The target is a CENP-V/GFA domain-containing protein from leotiomyceta.

Target sequence: MLPSCNNNNDVSAKPPTDNLSGRLPKPPLTGRCQCPEDPVVYNITSEPHSLNVCYCHECQRQTGSAFALTLVVPSTGVKMENPRMLHQLRNFERRTESGGIRGGVFCSNCGVRLWHFDPAKPEWTSVKAGTLDQKVDFGAAQHIWTKRMLNGIVLPPKAEAHEEEPRFGPV

Starting binder sequence: DFEERIIEKIAKAFKKHKDKGVNPDEIIEEILKDLTPGEIWMLLKFFKRLDNDDDDDVVRLYIKIFKFADRQ

Predicted starting complex, target first:
């Protein structure tokens, strides 16, 4: 059975160790879309859970790039700073190969995807880390779906890496 | 579920301010500031079902939120 395509909101992945979690960015964090005027702005006040690099085909399509970099955080800590800009936001959804739903929110003016989530696990939000105003330490990331990684990409030394989505047992 | 929680948040915000003479835009802003990304996603999905011809963003959003809350 093929695992579901990573929607960057799948928290079945093993949480990072204290060493990796100590390198995650600390709240408060802020982020925005690419609009030159009146960008959608959000903040993060909750402690991030994990940083992920996903190389799957859907993530490559979504980003138009080699991978997606996402910060998984508790949803209750992610809020709009400028709620009037809701009018620029649009929803996206797709079915995964396992039959689940993956939701996304993007800016309709500039096209930037801000957030992803699994509606069945609404307590977790995957934030597109490239939209953050603060830098993230790429070395804190776990790497998933490396079997789809483009040629020429080299993983950081000793990076946590999984050919597909990781499984935890006996968890 | 998810949709019921959004409806409940909207209803609570309207009830909280109903008798206080608060500007409707302030009520809408309070509601929206408290929404999580998943709740925003569901709200946007709901708006697609209601039609989106209006260009007055604040009034349109208020009407959509109000209609949504009033259906409980």
């Amino acid at each position: 059975m093929l695992p579901s395509c990573n929607n960057n909101n799948d928290v079945s992945a093993k949480p990072p160790t204290d060493n990796l979690s100590g390198r995650l960015p600390k709240p408060p964090l802020t982020g925005r879309c690419q609009c030159p005027e009146d960008p959608v702005v959000y903040n993060i006040t909750s402690e991030p859970h994990s940083l992920n690099v996903c190389y799957c085909h859907e993530c490559q399509r979504q980003t138009g790039s080699a991978f997606a970099l996402t910060l998984v955080v508790p949803s209750t800590g992610v809020k709009m700073e400028n709620p009037r800009m809701l009018h620029q936001l649009r929803n996206f959804e797709r079915r995964t190969e396992s039959g689940g739903i993956r939701g996304g929110v993007f800016c309709s003016n500039c096209g930037v995807r801000l957030w992803h989530f699994d509606p069945a696990k609404p307590e977790w939000t995957s934030v597109k880390a490239g939209t953050l105003d603060q830098k993230v330490d790429f070395g804190a990331a776990q790497h998933i779906w490396t079997k789809r990684m483009l040629n020429g990409i080299v993983l950081p030394p000793k990076a946590e890496a999984h050919e597909e989505e990781p499984r935890f047992g006996p968890v | 579920d998810f949709e019921e929680r959004i409806i409940e948040k909207i209803a609570k915000a309207f009830k909280k301010h109903k008798d206080k003479g608060v500007n409707p835009d302030e009520i809408i802003e309070e509601i929206l500031k408290d929404l999580t990304p998943g709740e925003i996603w569901m709200l946007l999905k709901f708006f697609k079902r209601l039609d989106n011809d209006d260009d007055d963003d604040v009034v349109r959003l208020y009407i959509k939120i109000f209609k949504f809350a009033d259906r409980q």

Nothing here is measured in a lab: every structure is modelled, and every effect is judged from the predicted interface.

What happens if the binder takes L35A and P37R? Its loop residue L35 grazes the target's V78 and K79, while P37, in helix 3, rests on the target's V78, W115 and T125. The candidate comes out far behind in the prediction, with no reliable placement on the target. A long, charged arginine probably suits that largely nonpolar patch poorly, though L35A may share the blame.

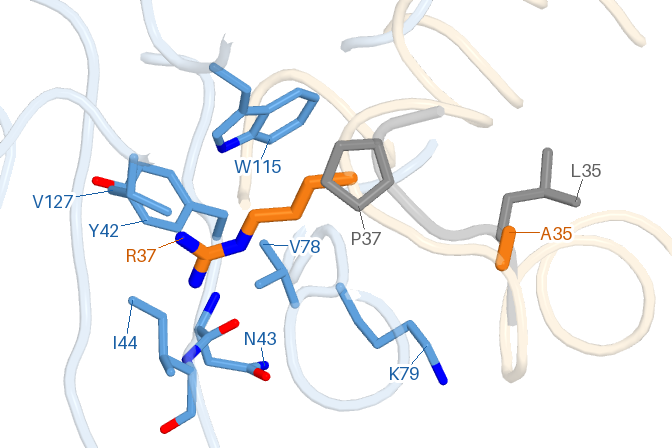
P37R and L35A laid onto the earlier pose near target V78, K79 and W115, with old side chains gray, new ones orange and target residues blue. Throughout, dashed lines are the polar contacts of just the one model drawn; the text goes by what most predictions agree on, which may be fewer bonds.

How about E29D, L35N, K45N and K48V together? E29 and L35 only skim the target, but K45 forms a salt bridge with target E93, and K48 hydrogen-bonds to target N91. The modelled interaction gets much weaker, and no convincing pose emerges. Asparagine lacks the charge and valine the hydrogen-bond donor, so losing both lysines is a plausible cause.

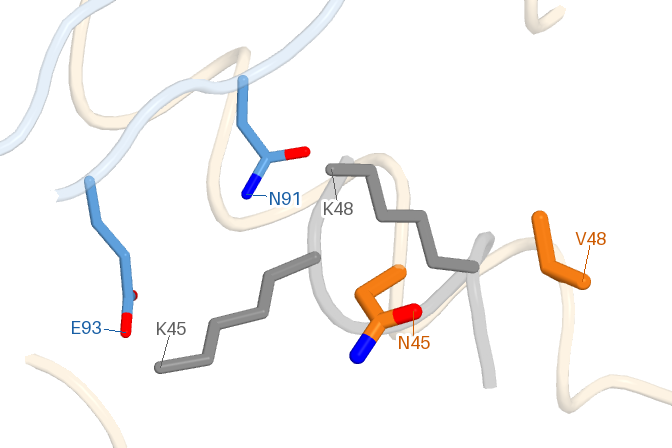
K48V and K45N laid onto the earlier pose, beside target N91 and E93.

What do M42Y and D57P do? M42, in helix 3, has no lasting target contact, and D57, in helix 4, lies against target H87. This pair comes out ahead in the prediction and becomes the baseline. P57 still meets H87, Y42 makes no steady contact, and binder L61 gains target R84 as binder L44 loses target L86. These small shifts do not explain the gain, and neither change can claim it alone.

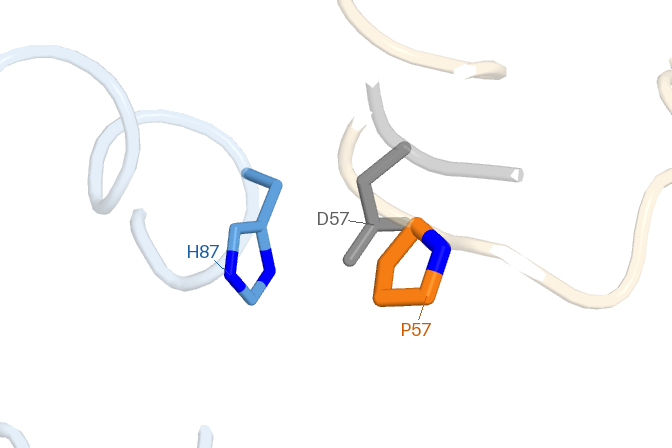
D57P beside target H87.

Suppose the new baseline takes F2V, K33Q, P37L and K48R? In helix 1, F2 covers the target's F117, P119 and P122. K33 touches target P83, P37 sits by target W115, and K48 bonds to target N91. The set is predicted to destabilize the complex severely, leaving no trustworthy pose. Leucine may crowd the proline's site, but the other changes also disturb contacts.

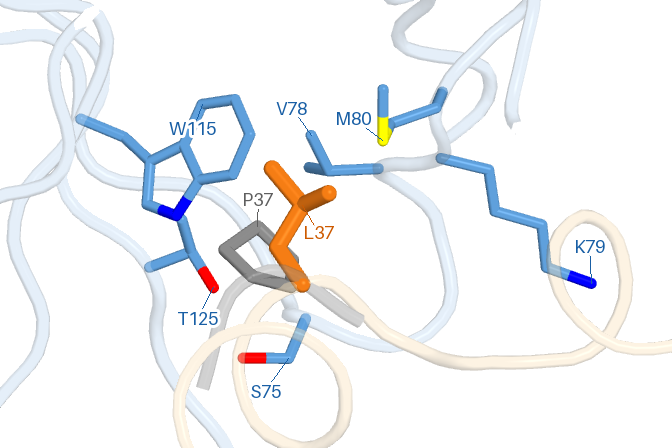
P37L among target V78, W115 and T125.

And L32I with W41Y? L32, in helix 2, brushes target P83 and L86. W41, in helix 3, spreads over a target sheet that includes N91, E93, G103, V105 and F117, and hydrogen-bonds to the backbone of F92. The pair is predicted to be harmless but no help, so the baseline stays. I32 settles against P83 and L86, while Y41 covers less of the sheet and bonds to E93 instead. Gains and losses may cancel.

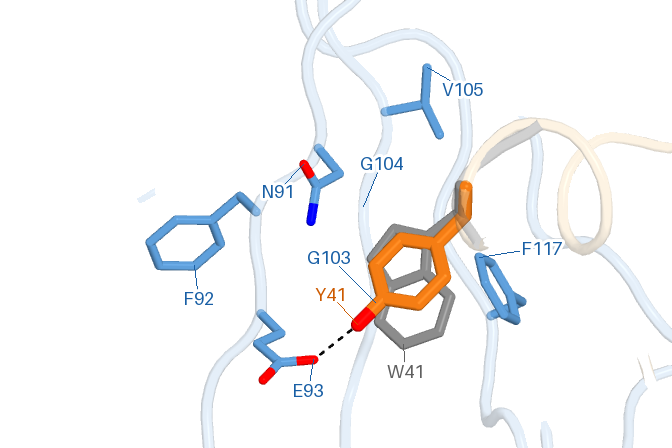
W41Y against target N91, F92, E93 and F117.

What follows from F2L and E29V? F2 lies across the target's F117, P119 and P122, and E29, in helix 2, makes a salt bridge with target R84. The modelled interaction holds about level, and neither change is kept. L2 reaches only P122, and V29 touches R84 without pairing charges. Neither the ring nor the bridge seems essential, although binder L32 and L44 may compensate by gaining target L86.

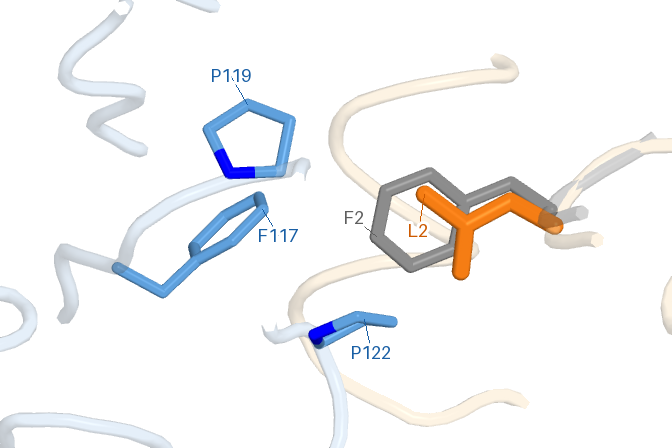
F2L near target F117, P119 and P122.

Where do T36N, P37G, W41F and Y62F lead? The loop residue T36 touches target S75, P37 and W41 sit on the target's strands, and Y62 just reaches target R84. The prediction puts this candidate far behind. N36 adds target T76, and G37 makes backbone hydrogen bonds with target V78 and W115, but F41 loses the bond to F92 and F62 has no steady partner. Backbone bonds may be poor payment for proline's packing and rigidity, though no change is isolated.

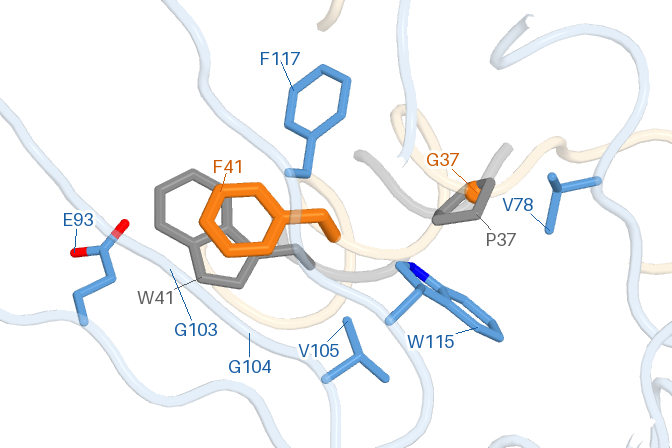
W41F and P37G with target V78, E93, W115 and F117.

What about E29L, K33H, D34W and I40W? The first three residues meet target R84, P83 and K79 respectively, with salt bridges from both acids, while I40 nestles against target M80, L86 and W115. The combination is predicted to be very harmful. Both bridges vanish, H33 makes only glancing contact, and W40 adds target L89 as binder K48 loses its bond to N91. Since the bridge from E29 has already proved dispensable in the model, crowding by the tryptophans or losing the bridge to K79 seems likelier.

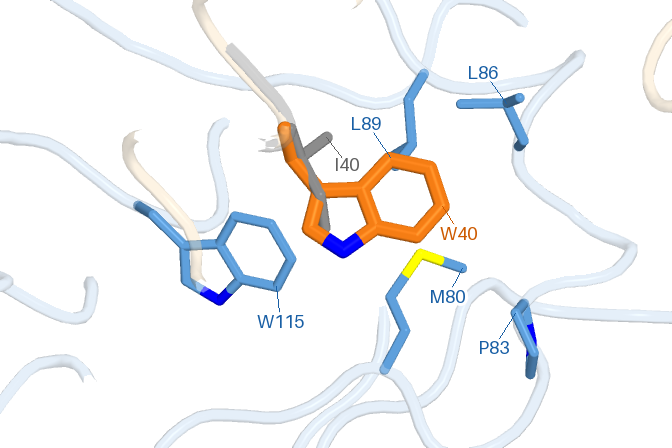
I40W among target M80, L86, L89 and W115.

How do F2E, K33P, D34E and F47Y fare? F2 covers the patch around target P122, K33 touches target P83, D34 pairs with target K79, and F47 grazes target L86. The modelled interaction gets weaker. P33 and E34 keep their partners, but E2 hardly reaches P122 and Y47 has no stable contact. A charge facing a nonpolar patch could be responsible, as could a proline straining helix 2.

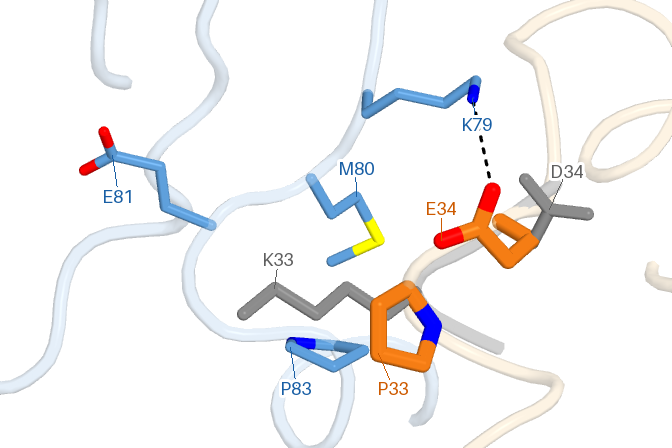
K33P and D34E near target K79 and P83.

Take F2V, W41M, V58L and L61T: what then? F2 and W41 both touch target F117. In helix 4, V58 skims target R84 and H87, and L61 leans on both and on L86. This candidate falls far behind in the prediction. V2, L58 and T61 have no steady hold on the target, and M41 covers less of the sheet. Shedding nonpolar contact in several places probably adds up.

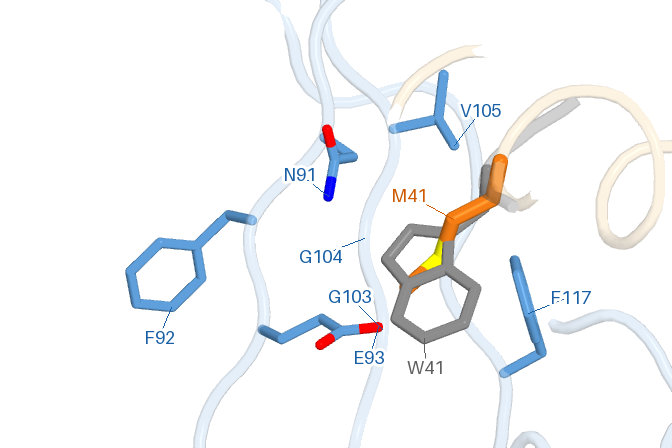
W41M facing target N91, E93, G103 and F117.

What is the effect of F2M, T36N, W41F and P57E? The old residues touch, in order, the target's P122 patch, S75, the sheet around N91, and H87. The changes are predicted to destabilize the complex. M2 keeps only P122, N36 stays on S75, and E57 lets go of H87. F41 remains on the sheet but cannot hydrogen-bond through its side chain, which may contribute.

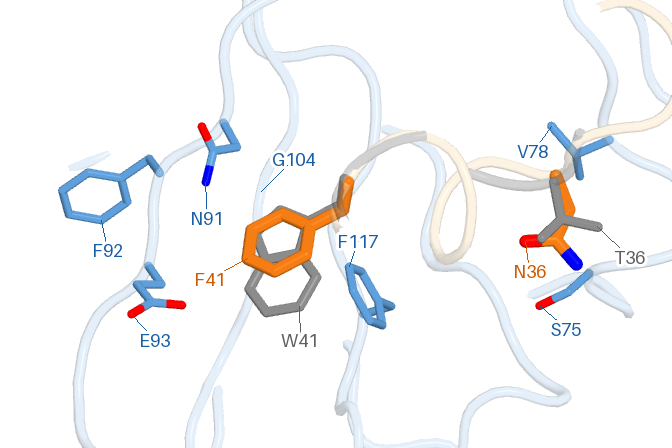
W41F and T36N with target S75, N91, E93 and F117.

And if the changes are T36H and K45Y? T36 sits against target S75, and K45 pairs with target E93. The pair is predicted to be harmful. H36 retains S75, but Y45 merely brushes N91 and E93, and binder F2 slips off target F117 and P119. The missing salt bridge is the natural suspect, though H36 could also shift the fit.

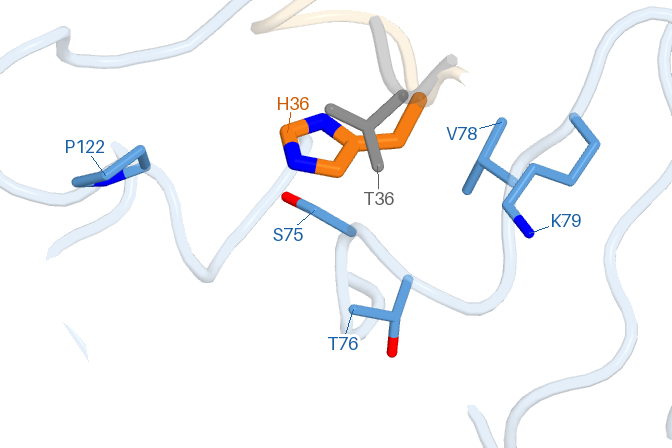
T36H near target S75 and T76.

What comes of F2M, L32I, G38V and W41Y? F2 and W41 share target F117 and P119, L32 lightly touches target P83 and L86, and G38, in helix 3, scarcely reaches F117. The modelled interaction gets stronger, and all four changes enter the baseline. V38 now presses on target F117 and P122, I32 on P83 and L86, and M2 on P122, while Y41 bonds to E93. Binder F47 and F68 also gain target L86 and R84, respectively. Because L32I with W41Y was neutral, valine filling space left by glycine is an appealing explanation, but F2M or the combination may matter too.

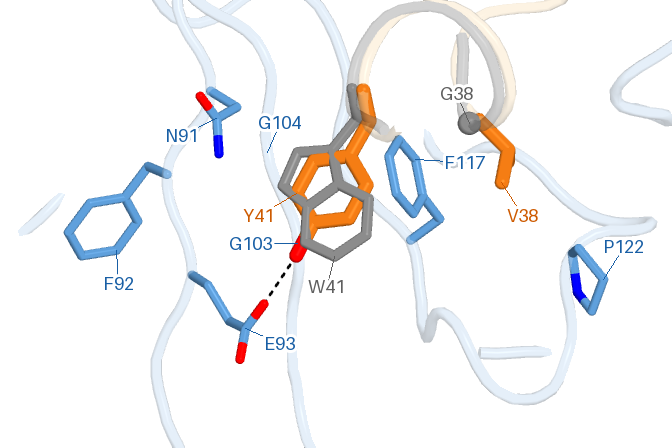
W41Y and G38V with target E93, F117 and P122.

From this baseline, what do K33L and F68I bring? K33 touches target P83, and F68, in helix 4, lies along target R84. The candidate comes out behind in the prediction. L33 adds target E81, but I68 loses R84, and binder A69 and Q72 lose target H87. The smaller, branched isoleucine may fail to hold this end of the binder in place.

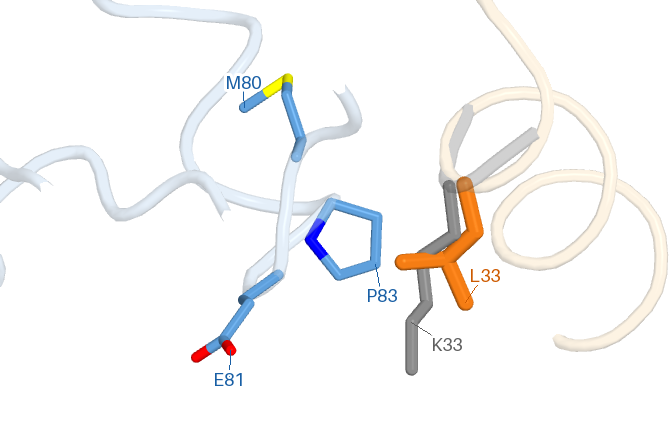
K33L beside target E81 and P83.

What about E29D, L35S, P37H and Q72Y? E29 pairs with target R84, L35 skims target V78 and K79, P37 occupies its patch by target W115, and the terminal Q72 bonds to R84 and touches target H87. The set is predicted to destabilize the complex greatly. H37 gains hydrogen bonds to target V78 and T125, yet D29 and Y72 lose R84, S35 only grazes K79, and binder D34 loses its bridge to K79. Histidine may displace the neighbouring loop, though the other losses could suffice.

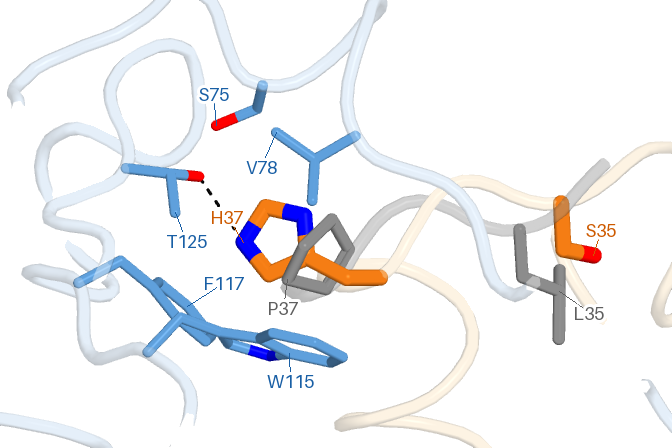
P37H and L35S near target V78, W115 and T125.

How does the baseline respond to L43F, K45Y, F68M and Q72D? L43 brushes target L86, K45 pairs with target E93, and F68 and Q72 both meet target R84. The modelled interaction becomes far weaker. F43 rests on L86, but binder F47 and A69 lose that contact, the E93 bridge disappears, and M68 and D72 have no steady partners. Weakening helix 3 and the binder's tail together probably outweighs the added ring.

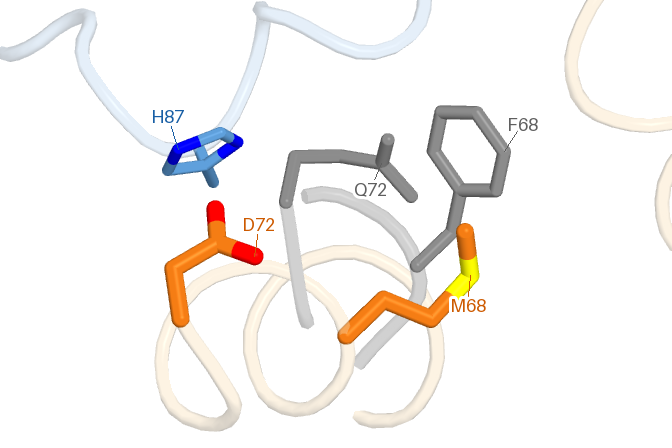
Q72D and F68M near target H87, with the old binder laid onto the new pose.

What happens with D19S, I27T, D34E and Y41F? D19 and I27 have no regular target contact, D34 pairs with target K79, and Y41 hydrogen-bonds to target E93. These changes are predicted to be harmful. S19 and T27 stay off the target and E34 keeps the bridge, while F41 lies on the sheet without the hydrogen bond. The lost hydroxyl fits the earlier results with phenylalanine, but I27T might also loosen the binder's own fold.

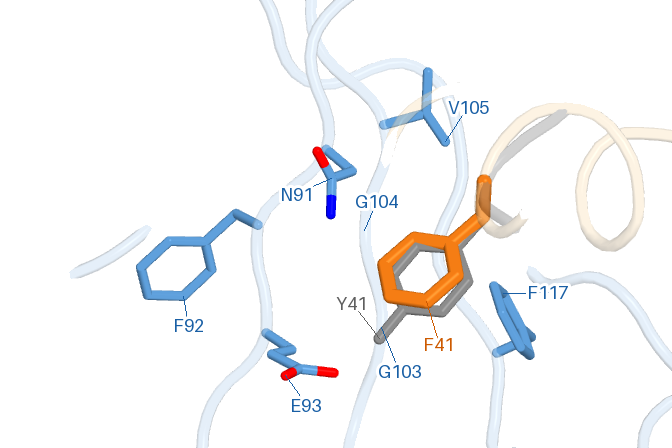
Y41F against target N91, E93, V105 and F117.

The best design carries M42Y and D57P together with F2M, L32I, G38V and W41Y. It comes out far ahead of the start in the prediction, with a confidently modelled interface.

Final binder sequence: DMEERIIEKIAKAFKKHKDKGVNPDEIIEEIIKDLTPVEIYYLLKFFKRLDNDDDDPVVRLYIKIFKFADRQ

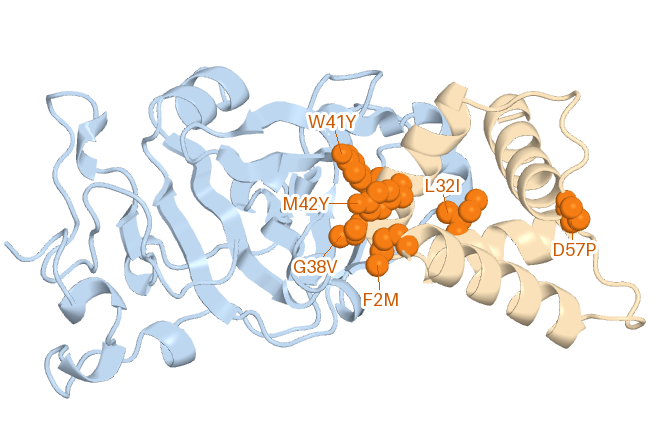
The final complex, with the target pale blue, the binder pale orange and side chains that differ from the start as orange spheres.

So what does this target want? The predictions favor a helix 3 that lays compact nonpolar side chains on the target's strands: P37 on V78, W115 and T125, V38 on F117 and nearby P122, I40 on M80 and W115, and L44 on L89, R90 and N91. At binder position 41 they favor an aromatic ring that can donate a hydrogen bond, tyrosine or tryptophan. Around these, they favor K45 and K48 facing target E93 and N91, and an acid at 34 facing target K79. The target's stretch from P83 to H87 is met by the binder's nonpolar I32, F47, F68 and A69, with a hydrogen bond from Q72. Binder positions 2 and 29 look more forgiving.

The predictions argue against replacing P37, adding bulk at 40, removing the charge at 45, putting phenylalanine or methionine at 41, or giving up the ring at 68. Each warning comes from candidates with several changes, so it marks a likely risk rather than an isolated cause.